Target, 2-C-methyl-D-erythritol 2,4-cyclodiphosphate synthase from Chlamydia felis: MNAEKDSPLPKPQWVYRVGIGQDSHRFLSESSAKPCILAGVIFENSPGFQANSDGDIVFHAICNAISSVTHRIILGDVADELFHTRGITDSSIYLSEAIKSLKPNQLISHVAITIEGNRPKFLPKLSAMRQSIASALNISLGSVGITATSGEGLSDFGCGDGVQCFCVLTVMEYCG

Starting design, a 68-residue minibinder: QKKENDWSPEMKEAAEKYLKEFGLEGNKNVVRFIRYNPKDEKELKDFLEWYVENFGDEEQRRRRRRRR

This is the structural model for those sequences.
Amino acid sequence: MNAEKDSPLPKPQWVYRVGIGQDSHRFLSESSAKPCILAGVIFENSPGFQANSDGDIVFHAICNAISSVTHRIILGDVADELFHTRGITDSSIYLSEAIKSLKPNQLISHVAITIEGNRPKFLPKLSAMRQSIASALNISLGSVGITATSGEGLSDFGCGDGVQCFCVLTVMEYCG
Amino acid sequence: QKKENDWSPEMKEAAEKYLKEFGLEGNKNVVRFIRYNPKDEKELKDFLEWYVENFGDEEQRRRRRRRR
């Protein structure tokens, strides 16, 4: 009736963690030839973003969300190293580094994204963006959600000066 | 620090078989997970079955149904 009766509570098999990340960039001029890329998808009717990289605000927000779980900085550290030493501007490579920083007992379970911008028109390409994110993260399409809002002119993003993205994602961590 | 499983050749072969069976052989994250976490063939199969059911895509779930 002593130590055996006082057995510890069952250890949970999974612990769930939440990451949040943000990114934003200003548009280049209308005359710029730099492509507008969001979640690895090209938006043909918009100039690109002012950034050292390809300016993929969505992949960057995902990187930051992962970093908020792992405590390993990708943007502003690893990505800067890749840019300055190897000329890498492809944000999918930055995202791959973020994924590698997850522990072996950690799996991303769901990714929720919101985008604010008066332009480009997000709706026609939301499905392609979801598929691109799902492929990049090796998760199912059903585990990726995106909402978009024009911002209604209430912010610099809503006035068309740039785009902002927030990403919230869940990580399940195996404890068994 | 979590250590990678020290699997027998038979267990490694089973893992390759189940990954293909469940349509997860190309999922680097799942492949990495099973190298560290399930301790035996039963746990491995149970995890992959659970993962496909809850997080799998249409094709992965279809492979599971045909298996039955």

The site combined a largely hydrophobic patch on the target's strands (W14, L107, S109, M172 and Y174) with two neighboring stretches that offered backbone hydrogen bonds, K100 to N105 and L137 to S140. The binder's second and third helices laid the aromatic residues F33, F47, W50, Y51 and F55 over the patch, while Y36 rested on the target's P104. Its polar residues N27, N29, R32 and N37 bonded to the target's backbone.

All structures and binding effects here were computed, and experiments might show something different.

## Candidate 1: N37P

The change N37P was predicted to leave the binder's hold on the target far looser. In the binder's second helix, N37 had hydrogen-bonded to the backbone of the target's P104 and leaned against Y174. With proline there, no reliable bound structure emerged. Proline cannot donate a hydrogen bond and tends to disrupt helices, and either property could explain the loss. The starting design was kept.

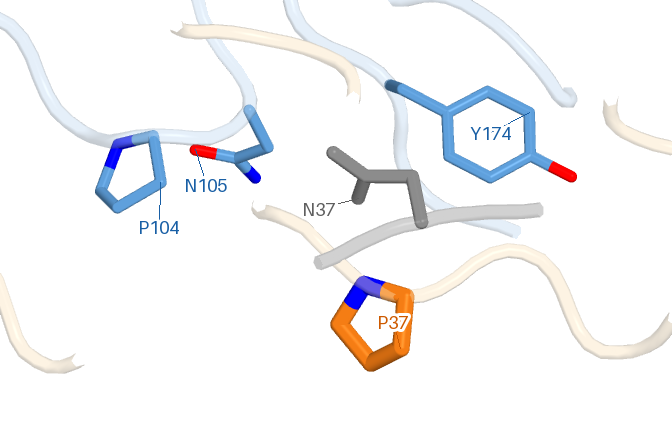
N37P beside the target's P104, N105 and Y174, with the old side chain in gray, the new one in orange and target residues in blue. Dashes in these pictures mark polar contacts in a single prediction; the text follows the consensus of the predictions, so the two can differ.

## Candidate 2: K2M

Under K2M, modelled binding was better. K2, in the loop at the binder's N-terminus, had made no lasting contact, whereas methionine settled against the target's P104 and N105. A flexible, uncharged side chain can cover a proline ring without the cost of partly burying a charge, which probably helped extend the interface. This candidate became the best design so far.

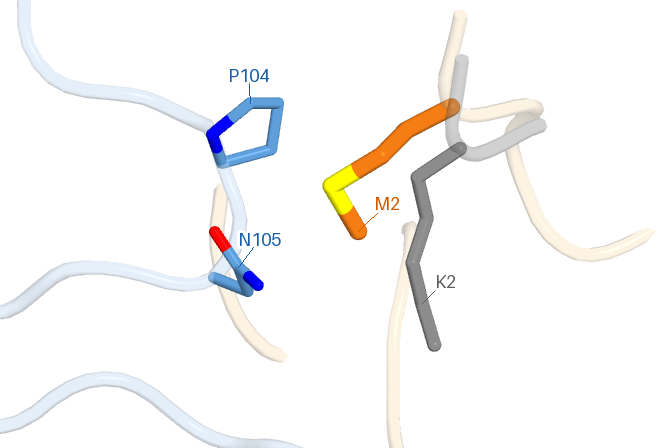
K2M with the target's P104 and N105.

## Candidate 3: P38M and W50M

With P38M and W50M together, predicted binding moved upward. P38, in the loop after the binder's second helix, had not engaged the target, but M38 reached its Y174. In the third helix, W50 had touched the target's W14 and M172, and the smaller M50 retained only W14.

Methionine packs well against aromatic rings, so the new contact may have outweighed the lost one, or M50 may simply have fitted more comfortably. Neither change was tried alone, so the credit could not be divided. Both joined K2M in the best design so far.

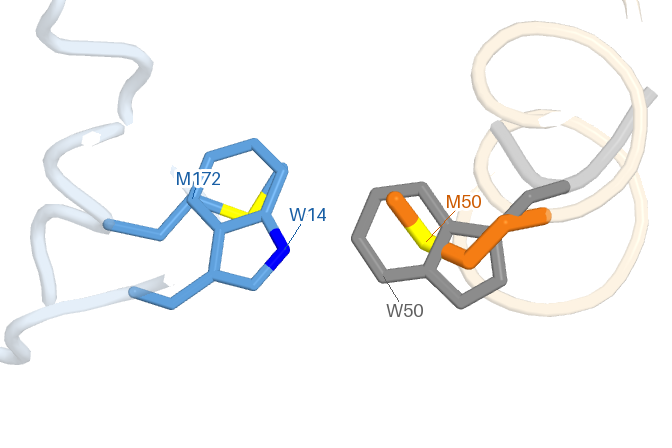
W50M with the target's W14 and M172.

## Candidate 4: D57T

The D57T variant was expected to bind about as strongly as the best design so far. D57, in the loop after the binder's third helix, had only grazed the target's S140. Threonine packed against that serine, but the binder's M50 lost its contact with the target's W14. The two effects may have cancelled, or both may have been minor. The change was not kept.

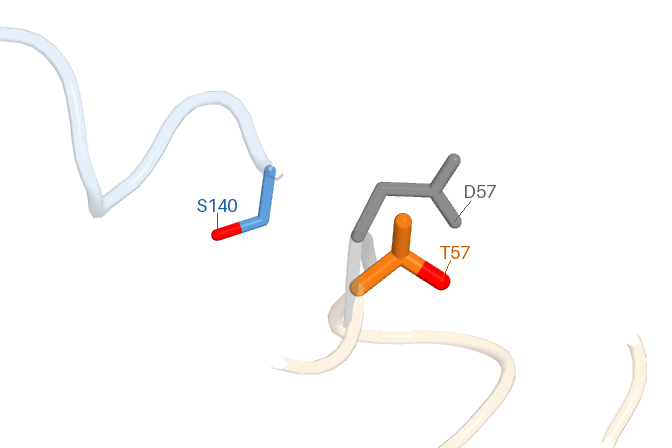
D57T with the target's S140.

## Candidate 5: F55I

For F55I, the computed binding outlook was negative. Near the end of the binder's third helix, F55 had lain against the target's S109 and M172, with its backbone hydrogen-bonded to S140. Isoleucine preserved all of this, and the binder's D57 even gained packing against S140, so the contacts did not account for the decline. Isoleucine branches close to the backbone, which may have suited the helix or the local surface less well. F55 stayed.

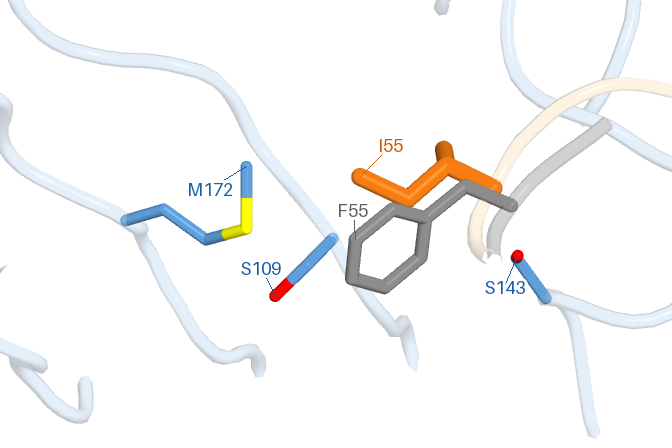
F55I with the target's S109, S143 and M172.

## Candidate 6: N27D

Introducing N27D greatly loosened the binder's modelled grip. From the loop before the second helix, N27 had packed against the target's N138 and hydrogen-bonded to its backbone. Aspartate still bonded to N138, but the backbone bond and the packing disappeared.

The two side chains are nearly the same shape, yet asparagine's amide can donate a hydrogen bond to a backbone carbonyl, while aspartate's carboxylate can only accept. Losing that donor and placing a charge near the backbone probably caused the drop. N27 was retained.

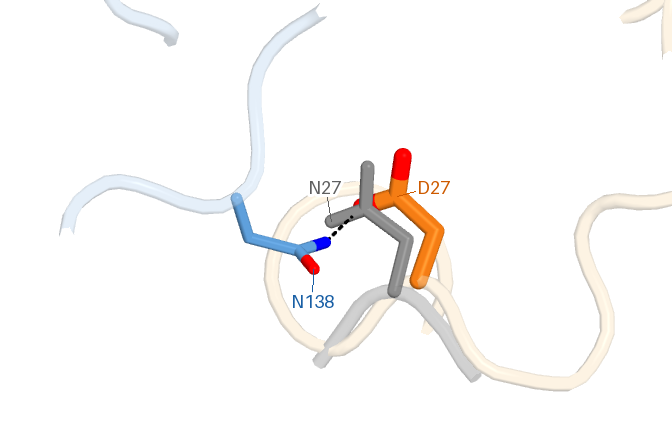
N27D with the target's N138.

## Candidate 7: V30A

Under V30A, predicted binding was worse. V30, in the binder's second helix, had just brushed the target's L107, and alanine made no lasting contact. So faint an interaction explained little by itself. Valine may also have filled space beside the hydrophobic patch or supported neighboring binder side chains. The change was discarded.

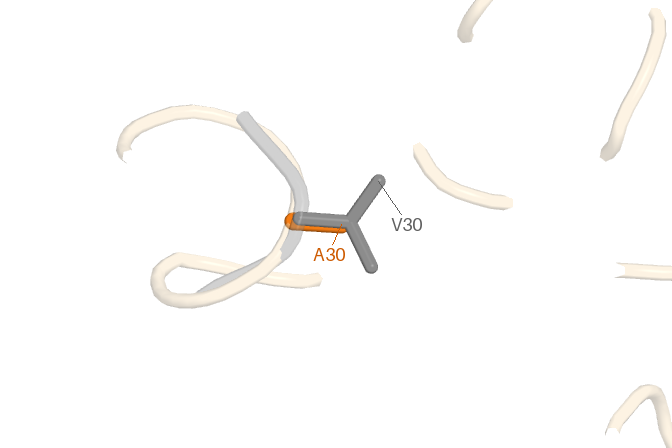
V30A, with no target residue near enough to be drawn.

## Candidate 8: F55L

With F55L, computed binding moved neither clearly up nor down. Like phenylalanine, the binder's L55 packed against the target's S109 and M172 and kept the backbone bond to S140. An aromatic ring therefore seemed dispensable here. Leucine and phenylalanine both branch farther from the backbone than isoleucine does, which suggested that shape mattered more than hydrophobicity alone. With no clear gain, the best design so far kept F55.

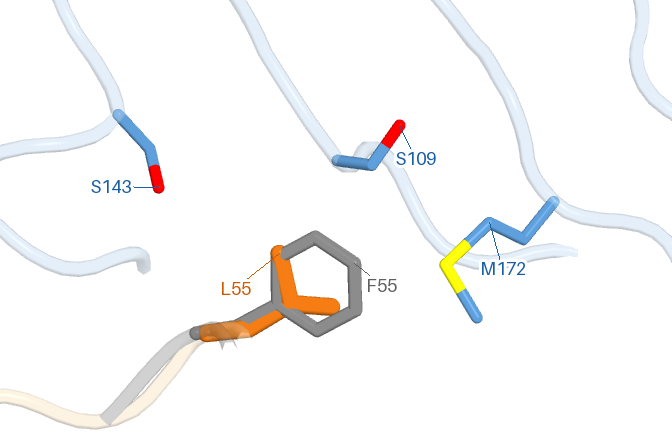
F55L with the target's S109, S143 and M172.

## Candidate 9: F55I and D57T

The variant carrying F55I and D57T was predicted to bind less strongly. The binder's I55 maintained the contacts of F55, reached the target's I139 and added a backbone-to-backbone bond with S140. T57 only skimmed S140, as aspartate had. Elsewhere, the binder's N29 lost its bond to the backbone of the target's L137.

The new contacts may have come at the expense of that anchor. Given the single changes, F55I was the likelier cause of the decline. Neither change was carried forward.

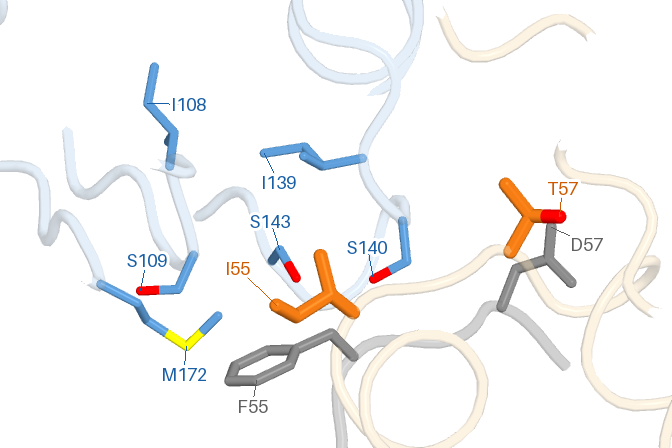
F55I and D57T with target residues including S109, I139, S140 and M172.

## Candidate 10: F55I and R61Q

For F55I paired with R61Q, the modelled outlook was unfavorable. The binder's I55 again met the target's S109 and M172, and gained a backbone-to-backbone bond with S140 alongside the existing one. Position 61, in the binder's fourth helix, had no lasting target contact as either arginine or glutamine. The contacts left the decline unexplained, though it echoed F55I alone. The pair was dropped.

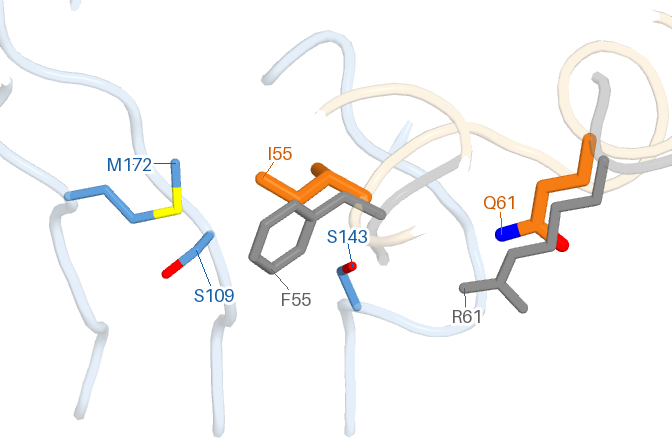
F55I and R61Q, with the target's S109, S143 and M172.

## Candidate 11: K42A

The change K42A left the predicted hold neither tighter nor looser. K42 sat in the binder's third helix without engaging the target, and alanine did not engage it either. Alanine suits helices, and the lysine's charge apparently contributed little to binding. The best design so far was unchanged.

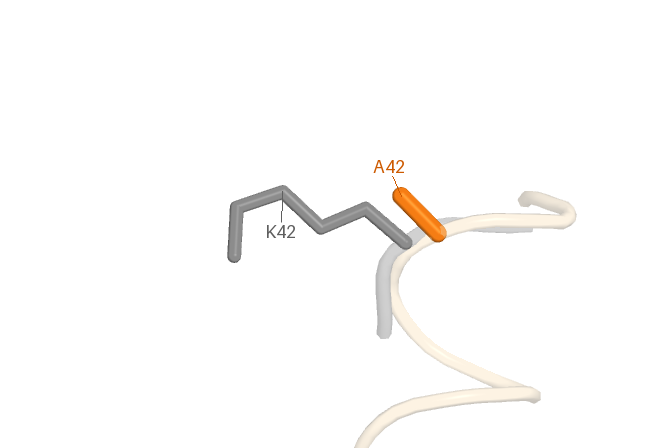
K42A, with no target residue close enough to show.

## Candidate 12: F22Y and F55I

Under F22Y and F55I, computed binding was worse. Position 22, in the binder's first helix, stayed clear of the target with or without tyrosine's hydroxyl. I55 kept the backbone bond to the target's S140 and the packing on M172, but no longer met S109. That fitted the idea that isoleucine covered this surface less well, although an effect of F22Y could not be excluded. Neither was adopted.

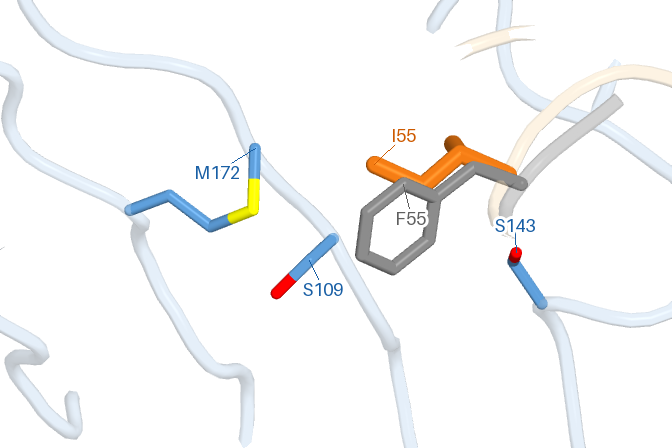
F55I with the target's S109, S143 and M172.

## Candidate 13: D57T and R61Q

With D57T and R61Q combined, predicted binding stayed roughly level. The binder's T57 packed against the target's S140, which aspartate had hardly reached, while Q61 remained out of contact like the arginine before it. Each change had also appeared in a weaker candidate containing F55I, so this result pointed further toward isoleucine as the cause of those losses. The pair was not kept.

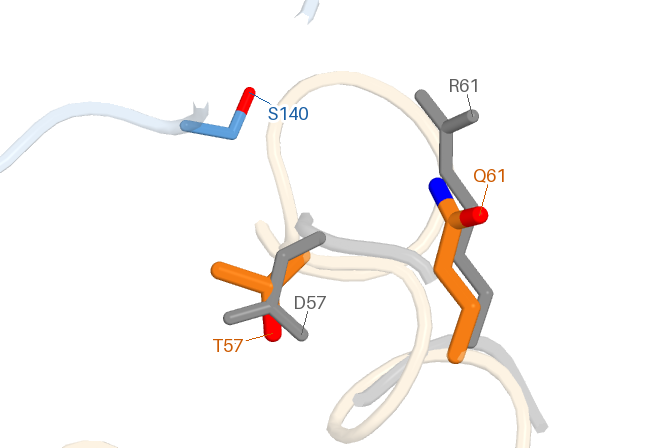
D57T and R61Q, with the target's S140.

## Candidate 14: E25D

The E25D variant was expected to bind about as well as the best design so far. Position 25 lay in the same binder loop as N27, but neither glutamate nor aspartate made a lasting target contact. Shortening the side chain while keeping its charge probably altered little that the target could sense. E25 remained.

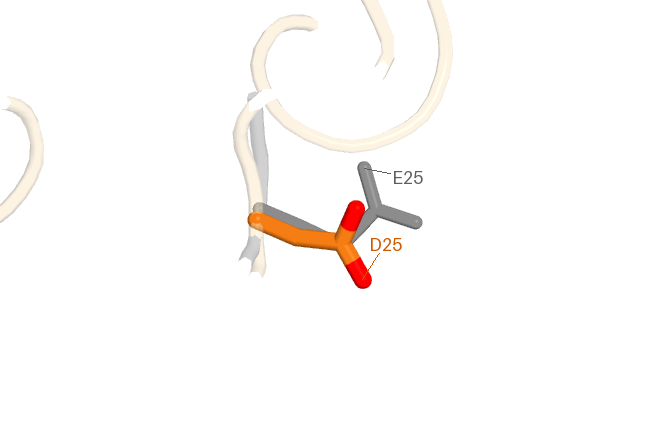
E25D, with no target residue within drawing range.

## Candidate 15: R61Q

For R61Q alone, the computed outlook was neutral. Neither side chain engaged the target from the binder's fourth helix. Elsewhere, the binder's K39 gained a hydrogen bond to the backbone of G176, at the end of the target chain. Bonds between a flexible lysine and a chain end are often worth little, which may be why no clear benefit followed. The change was set aside.

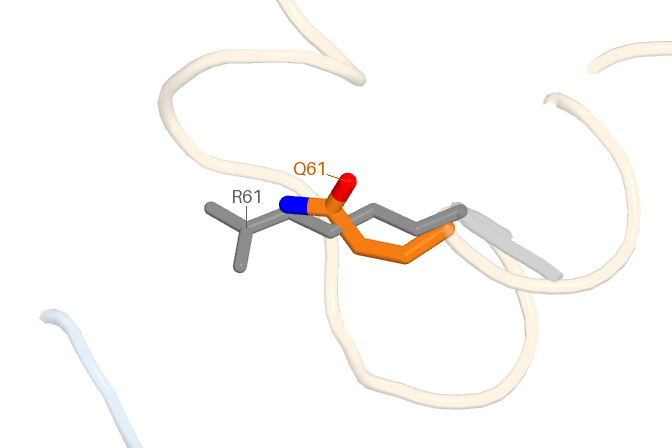
R61Q, with no target residue near enough to appear.

## Candidate 16: Q1E

The change Q1E made no clear difference to the modelled hold. Although it neighbored M2, the binder's first residue formed no lasting target contact as glutamine or glutamate. The added negative charge probably remained in solvent. Q1 was kept.

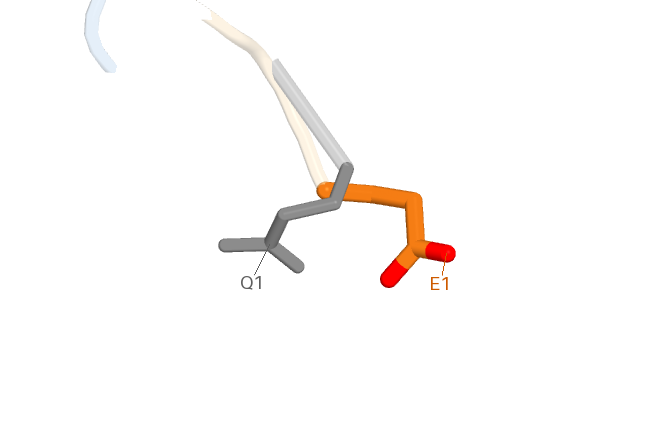
Q1E, with no target residue close enough to be drawn.

## Candidate 17: F55I and E59D

Under F55I and E59D, predicted binding was worse. The binder's I55 held on to the target's M172 and its backbone bond to S140, but lost S109. Position 59, in the binder's fourth helix, was out of contact before and after. E59D was never tried alone, but every candidate containing F55I had declined, making it the more plausible cause. Both changes were discarded.

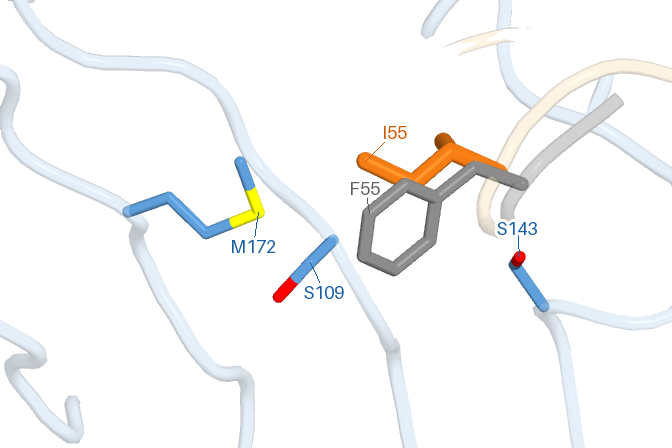
F55I with the target's S109, S143 and M172.

## The resulting design

The best design overall was candidate 3, which carried K2M, P38M and W50M. It was predicted to bind far better than the starting design, and its modelled interface was a confident one.

Its sequence: QMKENDWSPEMKEAAEKYLKEFGLEGNKNVVRFIRYNMKDEKELKDFLEMYVENFGDEEQRRRRRRRR

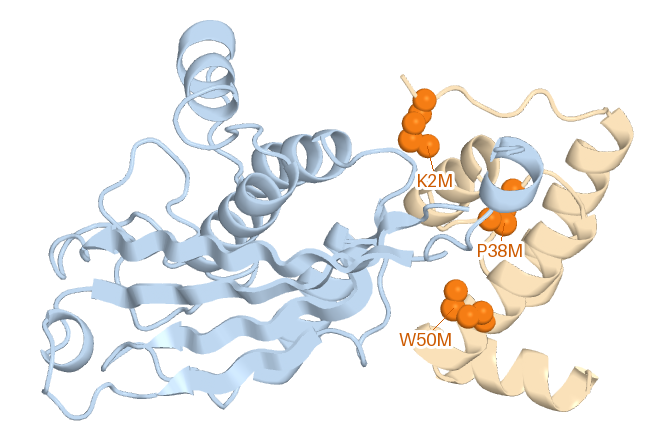
The whole final complex, with the target in pale blue, the binder in pale orange and the side chains changed from the start as orange spheres.

## What this target wants from a binder

The predictions favored polar anchors on the target's exposed backbone, particularly the binder's N27 on N138 and N37 on P104. Both appeared to need a neutral hydrogen-bond donor, although only one substitute was tried at each. The binder's N29 and R32 made similar bonds to the target's L137 and L102 but were never varied.

Over the target's W14, L107, M172 and Y174, the models placed a hydrophobic cluster of F33, F47, M50 and Y51, with the binder's Y36 covering P104 nearby. Binder position 55, against the target's S109 and M172, favored phenylalanine or leucine, and position 30 preferred valine to alanine. Predicted gains came with methionine at position 2, over the target's P104 and N105, and with methionines introduced together at 38 and 50, against its Y174 and W14.

The predictions argued most strongly against aspartate at binder position 27 and proline at 37, and also against isoleucine at 55 and alanine at 30. The changes tried at peripheral positions 1, 25, 42, 57 and 61 offered no clear advantage.